The starting design was an antibody Fv that sat over a loop and the neighbouring helices of a TIGR02301 family protein from Limoniibacter endophyticus. All structures and outcomes here were computed, with changes in binding inferred from models of the complex and never measured.

Target sequence: MRALLCAGLLAPLPVHAQVPYEKELLRLAEILGSLHYLRNLCGEEGGIWRNEMQKLIEIEKPDEAHRSRMIANFNRGYRSYGELYRQCTPMAVQVIERYTEEGGKIAETMSGRYGP

Starting design: VH: QVQLQQSDAELVKPGASVKISCKASGYKFKVYPMHWVKQKPEQGLEWIGYIEPLKGDTKYNEKFKGKATLTADKSSSTAYMQLNSLTSEDSAVYFCKMKIFGYWGQGTTLTVSS VL: DIVMTQSQKFMSTSLGNRVSVTCKASQNVRNSVAWFQQKPGQSPKTLIYSASRRYSGVPDRFTGSGSGTDFTLTINNVQSEDLAEYFCQQSEDDHLTFGGGTKLEIK

The two are predicted to dock like this:
Amino acid sequence: MRALLCAGLLAPLPVHAQVPYEKELLRLAEILGSLHYLRNLCGEEGGIWRNEMQKLIEIEKPDEAHRSRMIANFNRGYRSYGELYRQCTPMAVQVIERYTEEGGKIAETMSGRYGP
Amino acid sequence: QVQLQQSDAELVKPGASVKISCKASGYKFKVYPMHWVKQKPEQGLEWIGYIEPLKGDTKYNEKFKGKATLTADKSSSTAYMQLNSLTSEDSAVYFCKMKIFGYWGQGTTLTVSS
Amino acid sequence: DIVMTQSQKFMSTSLGNRVSVTCKASQNVRNSVAWFQQKPGQSPKTLIYSASRRYSGVPDRFTGSGSGTDFTLTINNVQSEDLAEYFCQQSEDDHLTFGGGTKLEIK
Repeated sequence: MRALLCAGLLAPLPVHAQVPYEKELLRLAEILGSLHYLRNLCGEEGGIWRNEMQKLIEIEKPDEAHRSRMIANFNRGYRSYGELYRQCTPMAVQVIERYTEEGGKIAETMSGRYGP
Repeated sequence: QVQLQQSDAELVKPGASVKISCKASGYKFKVYPMHWVKQKPEQGLEWIGYIEPLKGDTKYNEKFKGKATLTADKSSSTAYMQLNSLTSEDSAVYFCKMKIFGYWGQGTTLTVSS
Repeated sequence: DIVMTQSQKFMSTSLGNRVSVTCKASQNVRNSVAWFQQKPGQSPKTLIYSASRRYSGVPDRFTGSGSGTDFTLTINNVQSEDLAEYFCQQSEDDHLTFGGGTKLEIK
């Protein structure tokens, strides 16, 4: 996910154009928040996924309204799983795996929009 | 039952290269980063880097850039670390490890001797 | 880089006693600290993650505490099999750094 974000954003976005992938960006932010909680719950501690969210914002340079929505989605992902999983259960592990794969696909989709 | 099985001990000459393997089982290998750690007697543990097998992304400790190359083969659930231009300072035990679930490989002893 | 310091290189105790191994980070690492046990000739075994959470199968006598910069592994009711070296590790950034280790002897 981290290198995909770096690799996929080789050209600047237009300053005034709506990003055609806003829904994908909001979903990716939510996934990062979910992974931040679930991976820490299961022993992959640290701020790596929070830092990926910060990098995503730095690369995409959203306006204040978009930035606020992205942060809200990150926080929603984090809180939703904080309420559902208090222990690292097999189901929590399944969610980690599904969201890691979904997040990777979203990042690839966004990377591909800059190529021919 | 997660297991990280590393390749056997190596005895090599200075200037050579070696490739240490770490075969994973009991979990979805491609989803989780694999870390590599060096341990020398009385000098403790040093982090070398990690690889994310899903896309092959790597991160290295600056000290090990050019020394270590990390790769992964998703089809065999095996991570690899190649060490180049070996010197006696590379003699150590090398571990693969996962942060999630806390598993460590059994270690691979590398001896670099003329 | 974040430096993890274990100021006690050696500790000695008796069976049944309580010991505390300390670890200090050079900057705030929140709760992103793990503790490992390494017996002679063996690979490390992870005991504690996220400063205070035990992995499954780790005896209750091992407890972790602390946050920010100061962390402690406490071993209650020390057993003969606790003869080992104990390391802390931070993982708050995408870099792992390790404490120098504390060797525990049992009299």

Numbering runs sequentially along each chain. Binder residues are marked VH or VL, and unmarked residues belong to the target. CDR-H3 and the VL loops gathered around the target loop from Cys42 to Gly47, while CDR-H1 lay against Arg39 and the helix bearing Glu97, Thr100 and Glu101. Each round was compared with the best design so far, called the reference.

Round 1 combined VH V31L and VH K99G, and predicted binding was stronger. In CDR-H1, the leucine kept the valine's backbone hydrogen bond to Arg39 and extended its packing from Glu97 and Thr100 to Glu101. In CDR-H3, the glycine gave up the lysine's contact with Glu44 and bonded backbone to backbone with Glu45. VH Pro33 and VH Tyr50 also settled against Ile48. Either substitution could have been responsible, and both entered the reference.

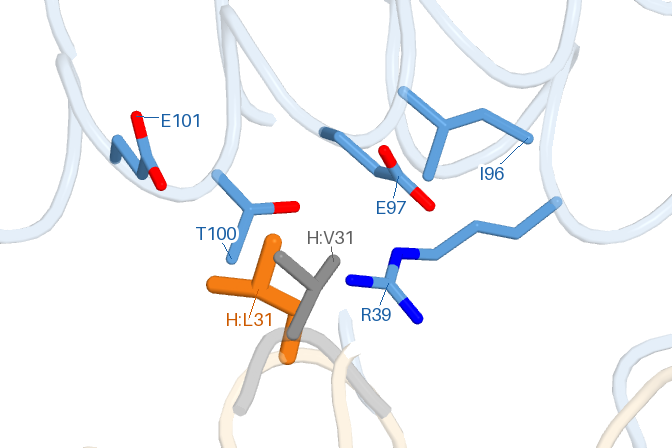
VH V31L beside target Arg39, Glu97, Thr100 and Glu101, with the old side chain gray, the new one orange and target residues blue. Throughout, dashed lines are the polar contacts of just the one model drawn; the discussion ignores those that don't recur across predictions.

Round 2 tried VH E52Y in CDR-H2, which was expected to hurt. The glutamate had sat near the like charge of target Glu52, whereas the tyrosine hydrogen-bonded to Arg39 and rested on Trp49. That looks like a good trade, so the local contacts do not explain the result. The glutamate stayed.

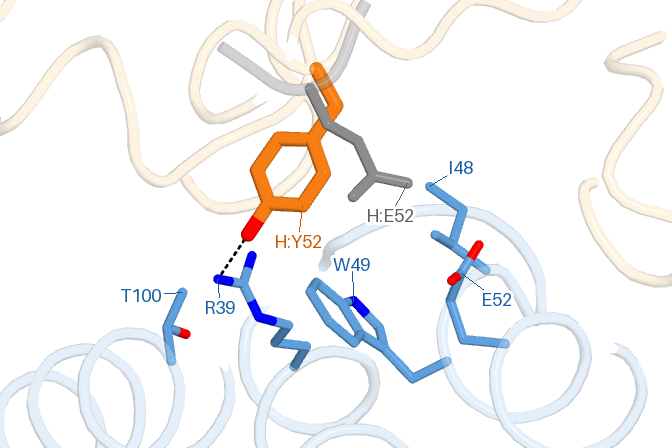
VH E52Y with target Arg39, Trp49 and Glu52.

In round 3, VH G99R and VL R53E together weakened the modelled interaction. The arginine reached the Glu45 backbone and Ile48, but the new glutamate in CDR-L2 lost the hydrogen bond to the Arg86 backbone. The pose shifted, and VH Leu31 lost its bond to Arg39. A long side chain at VH 99 may have displaced the antibody, though the pairing leaves the cause open.

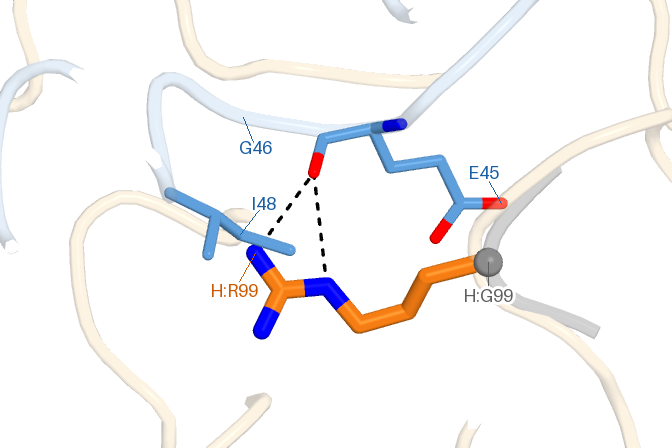
VH G99R near target Glu45, Gly46 and Ile48.

Round 4 paired VL Y55H with VL S91N and was expected to reduce affinity. The tyrosine in CDR-L2 had only grazed Cys42 and Gly43, and the histidine made no lasting contact. The asparagine in CDR-L3 preserved the serine's contacts with Glu45 and Gly46 and added a hydrogen bond to the Glu44 backbone. Little in these contacts accounts for the decline.

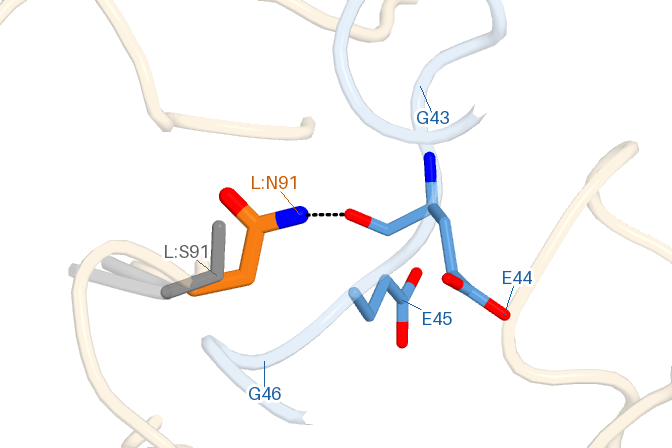
VL S91N beside the target loop from Gly43 to Gly46.

Round 5 brought VH H35R and VL D93S, a pair expected to enhance affinity. The histidine in CDR-H1 had hardly reached Glu45. The arginine packed against it, formed a salt bridge with its carboxylate and hydrogen-bonded to its backbone. VL 93 remained at the fringe, near Gly46. The new charge pairing is the likelier explanation, although it was not tested alone. Both substitutions were carried forward.

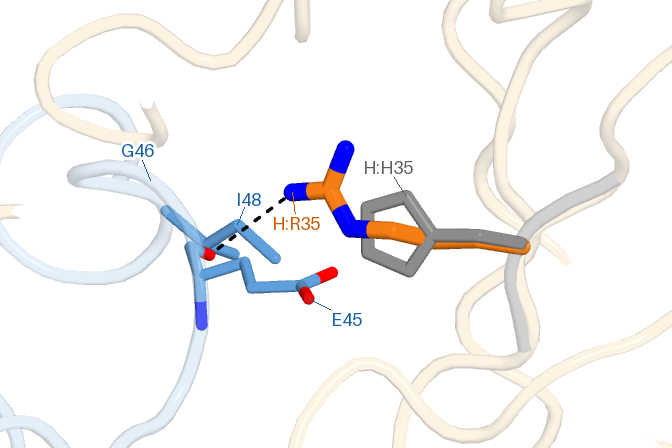
VH H35R with target Glu45, Gly46 and Ile48.

With VH R35H and VH G99D in round 6, predicted binding was much weaker. Restoring the histidine removed the arginine's hold on Glu45, and the aspartate lost the glycine's backbone bond. VH Lys97 and VL Gln89 also let go of Glu45. Removing a positive charge while adding a negative one probably made this site inhospitable to an acidic loop.

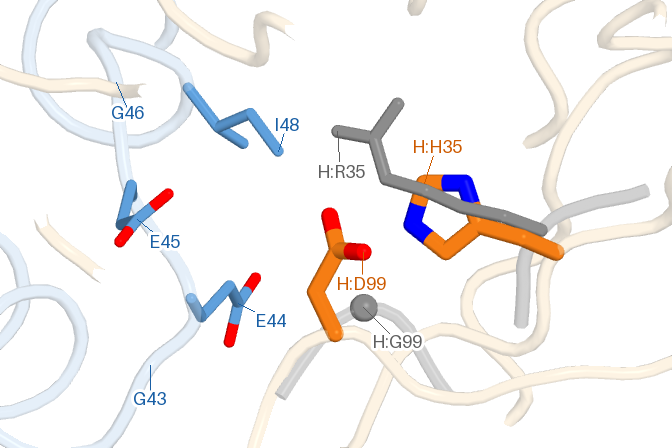
VH R35H and VH G99D around target Glu44, Glu45 and Ile48.

Round 7 made the single substitution VH Y32G, and the modelled interaction became far weaker. The tyrosine had packed against Arg39 and Glu97 and hydrogen-bonded to the latter, while glycine merely brushed Arg39. More distant bonds, from VL Gln89 to Glu45 and VL Ser91 to Gly46, disappeared too. This suggests that the ring helped seat the whole antibody.

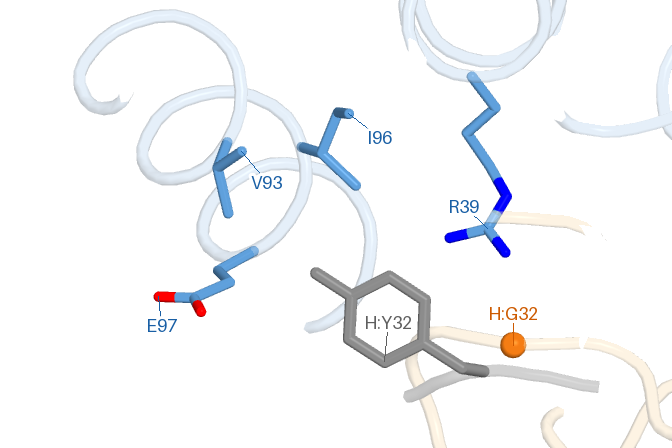
VH Y32G among target Arg39, Ile96 and Glu97.

VH G99E and VL S32D, tested in round 8, were expected to hurt badly. The glutamate lay against Glu44 without the glycine's backbone bond to Glu45. In CDR-L1, where the serine had made no steady contact, the aspartate put a negative charge near Glu45. VH Arg35 lost its grip on that residue, consistent with added acids repelling the loop.

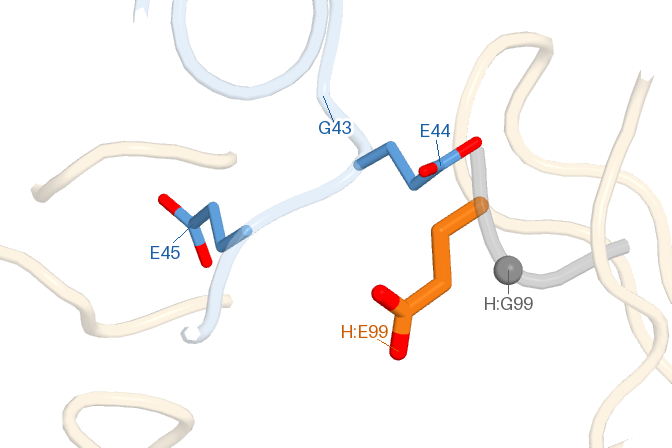
VH G99E next to target Gly43, Glu44 and Glu45.

Round 9 changed that CDR-H3 position alone, with VH G99V, and predicted binding was weaker. Valine kept the backbone bond to Glu45 and added packing on Glu44 and Ile48. However, VH Pro33 came away from Glu44, and VH Arg35 no longer packed on Glu45. Even a modest uncharged side chain seemed to crowd its neighbours here.

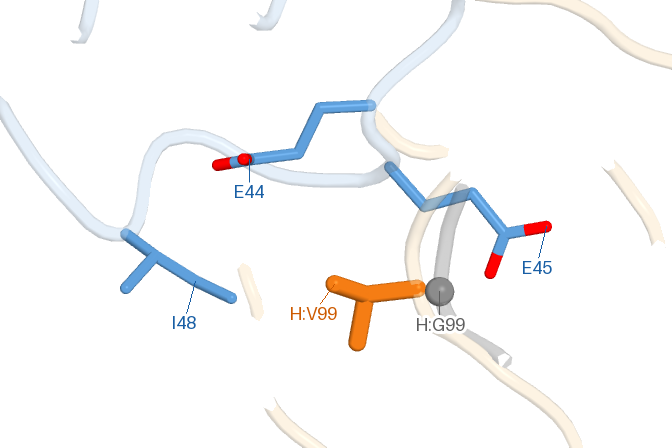
VH G99V with target Glu44, Glu45 and Ile48.

In round 10, VH L31W was expected to reduce affinity sharply. Tryptophan retained the backbone bond to Arg39 and the packing on Thr100 and Glu101, but lost the leucine's contact with Glu97. A salt bridge from VH Lys55 to target Glu52 also went. The bulky ring may have fitted the helix less well, though these changes seem small for so large an effect.

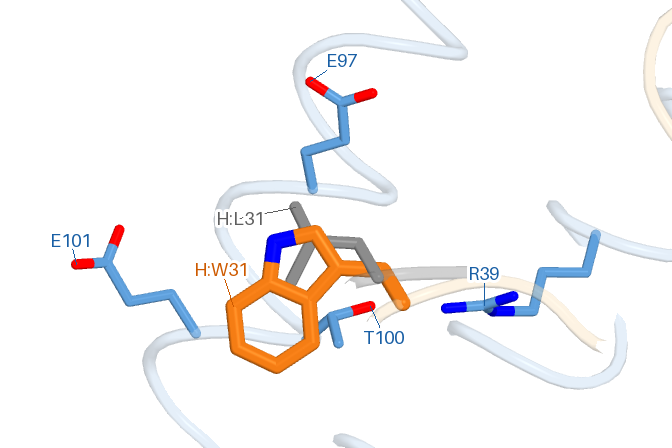
VH L31W against target Arg39, Glu97, Thr100 and Glu101.

Round 11 joined VH L54N to VL D94L, and the modelled interaction weakened greatly. The CDR-H2 leucine had lightly touched Thr100 and Gly104, which the asparagine no longer did. In CDR-L3, the aspartate's hydrogen bonds to Asn51 and the Gly47 backbone gave way to leucine packing from Gly46 to Ile48 and on Asn51. Nonpolar contact may have been a poor replacement for those bonds, but either substitution could have contributed.

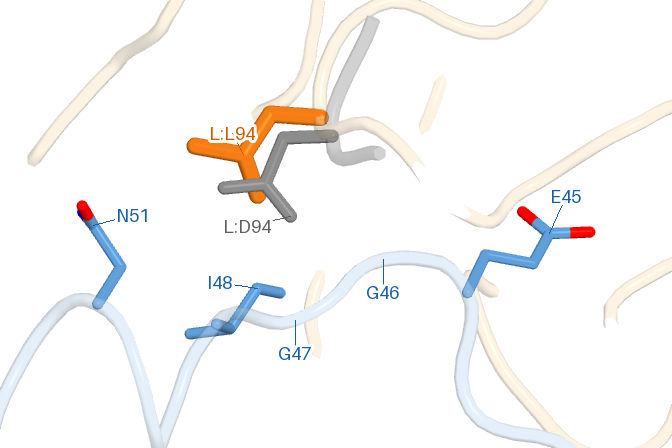
VL D94L near target Gly46, Gly47, Ile48 and Asn51.

For round 12, VH Y32Q and VH G99S gave weaker predicted binding. Glutamine hydrogen-bonded to Arg39 but gave up the tyrosine's packing and its bond to Glu97. Serine touched Glu44 and lost the backbone bond to Glu45. The result fitted the earlier signs that these positions preferred tyrosine and glycine.

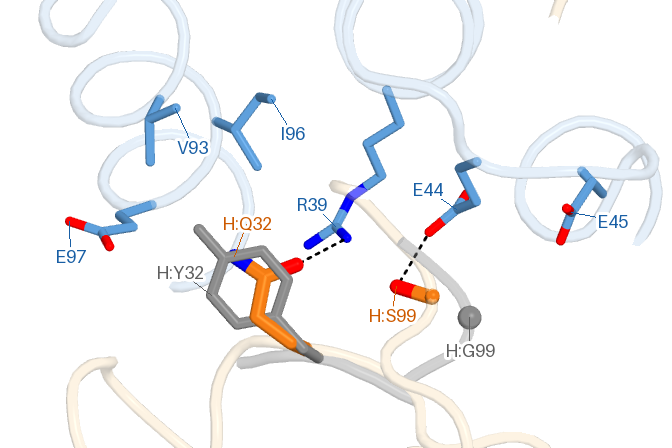
VH Y32Q and VH G99S with target Arg39, Glu44, Glu45 and Glu97.

Round 13 combined VH Y32N with VH I100V and was expected to hurt considerably. The complex could not be modelled with confidence, so the new contacts are unknown. The substitutions removed the ring that had rested on Arg39 and Glu97 and shortened the CDR-H3 side chain that had rested on Cys42 and Glu44, plausibly loosening both patches.

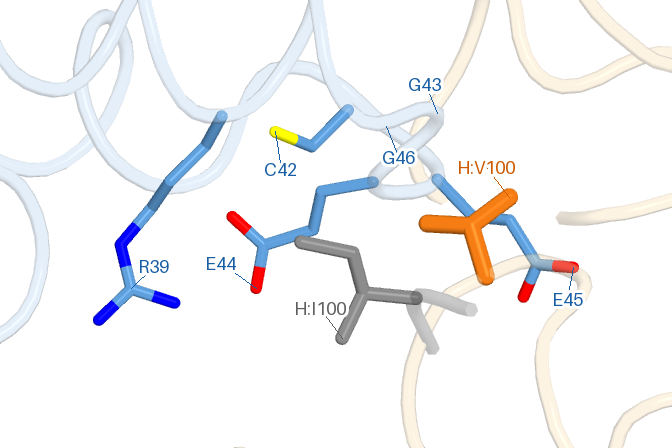
VH I100V, laid onto the reference pose, near target Cys42 and Glu44.

Round 14 introduced VH K55F in CDR-H2, and the modelled interaction got stronger. The lysine's salt bridge to target Glu52 was exchanged for phenylalanine packing across Trp49, Glu52, Gly103, Gly104 and Ala107. Glycines and alanine leave a helix surface open, which probably let the ring lie close. Nearby, VH Tyr50 gained a hydrogen bond to Asn51, and VH Leu54 packed on Gly104. This became the reference.

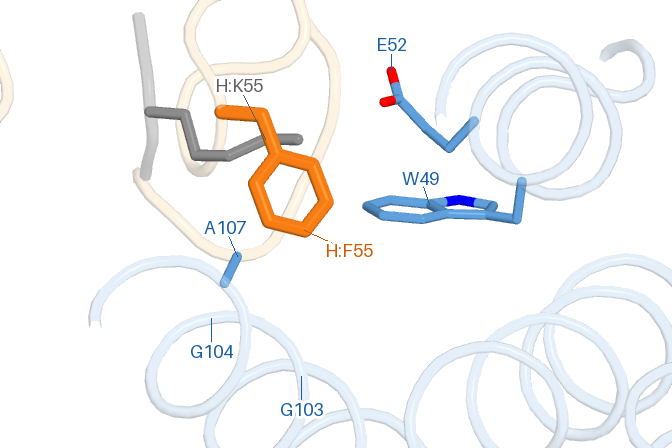
VH K55F with target Trp49, Glu52, Gly103, Gly104 and Ala107.

VH L31H and VH E52Y followed in round 15, where predicted binding was far weaker. Histidine kept the leucine's contacts and added a hydrogen bond to Glu101, while tyrosine again bonded to Arg39 and packed on Trp49. Yet VH Pro33 left Trp49, VH Tyr50 lost Asn51 and VH Leu54 lost Thr100. The new bonds may have come at the expense of the surrounding fit.

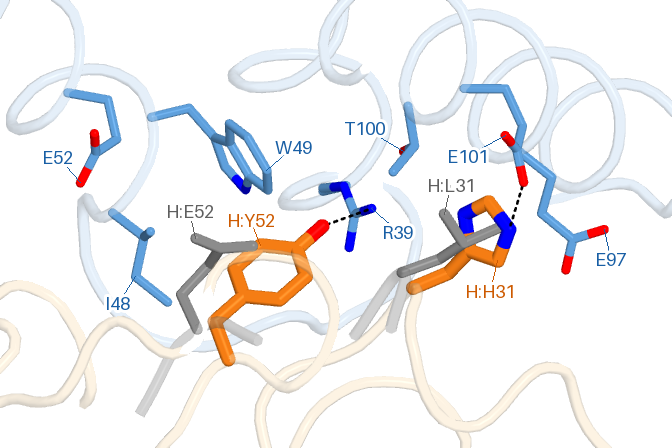
VH L31H and VH E52Y with target Arg39, Trp49, Glu97 and Glu101.

Round 16 retried VH L31W on the updated reference, and it was expected to reduce affinity. This time tryptophan touched the same residues as leucine, but VH Lys28 lost its salt bridge to Glu97 and VH Tyr32 stopped packing there. In both backgrounds, then, the larger ring appeared to disturb how CDR-H1 met Glu97.

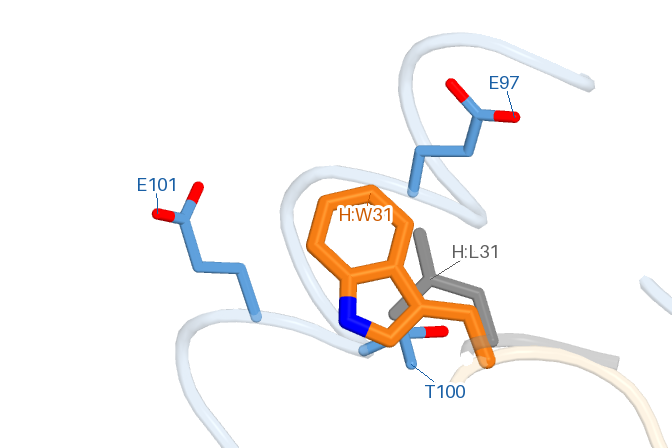
VH L31W beside target Glu97, Thr100 and Glu101.

In round 17, VH R35W with VL Y49T made the modelled interaction much weaker. Tryptophan packed on Glu45 and Ile48 but supplied neither the arginine's salt bridge nor its backbone hydrogen bond. In the VL framework, threonine kept the tyrosine's contact with Gly43 and lost Cys42. Bulk was probably no substitute for charge beside Glu45, though the two effects cannot be separated.

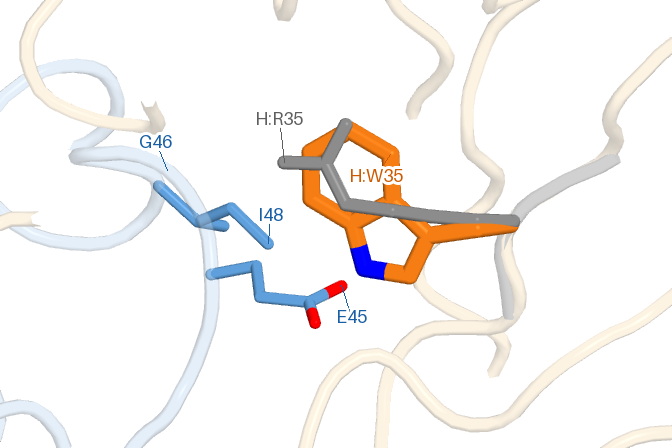
VH R35W near target Glu45, Gly46 and Ile48.

Round 18 tested VH L54D and VL D94T, which were expected to reduce affinity severely. No reliable pose emerged. The leucine had packed on Thr100 and Gly104, a patch that may suit a charge poorly, and the replaced VL aspartate had bonded to Gly47 and Asn51. As in round 11, both positions changed together, so their shares are unknown.

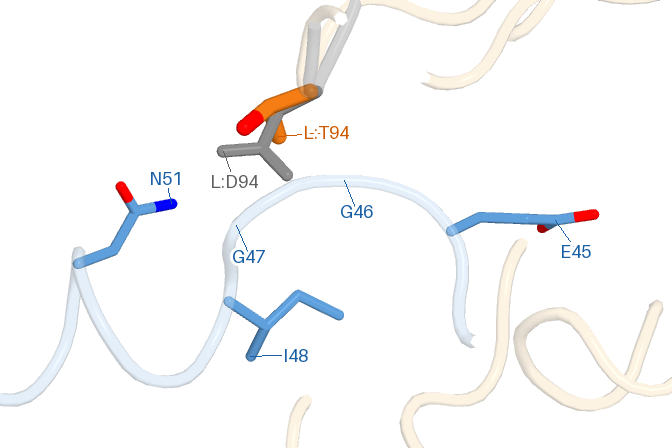
VL D94T, laid onto the reference pose, near target Gly47 and Asn51.

The best design overall was the round 14 reference, carrying VH V31L, H35R, K55F and K99G along with VL D93S. Its interface was modelled with confidence, and its predicted binding was far stronger than that of the starting design.

Final design: VH: QVQLQQSDAELVKPGASVKISCKASGYKFKLYPMRWVKQKPEQGLEWIGYIEPLFGDTKYNEKFKGKATLTADKSSSTAYMQLNSLTSEDSAVYFCKMGIFGYWGQGTTLTVSS VL: DIVMTQSQKFMSTSLGNRVSVTCKASQNVRNSVAWFQQKPGQSPKTLIYSASRRYSGVPDRFTGSGSGTDFTLTINNVQSEDLAEYFCQQSESDHLTFGGGTKLEIK

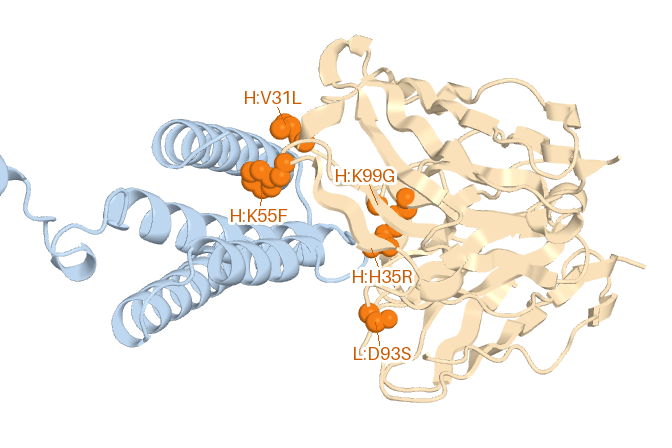
The whole final complex, with the target pale blue, the binder pale orange and side chains that differ from the start as orange spheres.

Against this target, the predictions favor a positively charged, polar pocket for Glu45, built from VH Arg35, VH Lys97 and VL Gln89, with glycine at VH 99 letting the backbones meet. The helix around Glu97 appears best served by tyrosine at VH 32 and a medium-sized aliphatic residue such as leucine at VH 31. The surface from Trp49 to Gly103, Gly104 and Ala107 suits an aromatic ring at VH 55. Less directly, the models support keeping leucine at VH 54 and a hydrogen-bonding aspartate at VL 94.

The predictions disfavor added acids near Glu44 and Glu45, side chains at VH 99, tryptophan at VH 31, tyrosine at VH 52 and removal of the ring at VH 32. An extra local contact often accompanied weaker predicted binding, so a substitution is best judged by what its neighbours keep as well as by what it gains.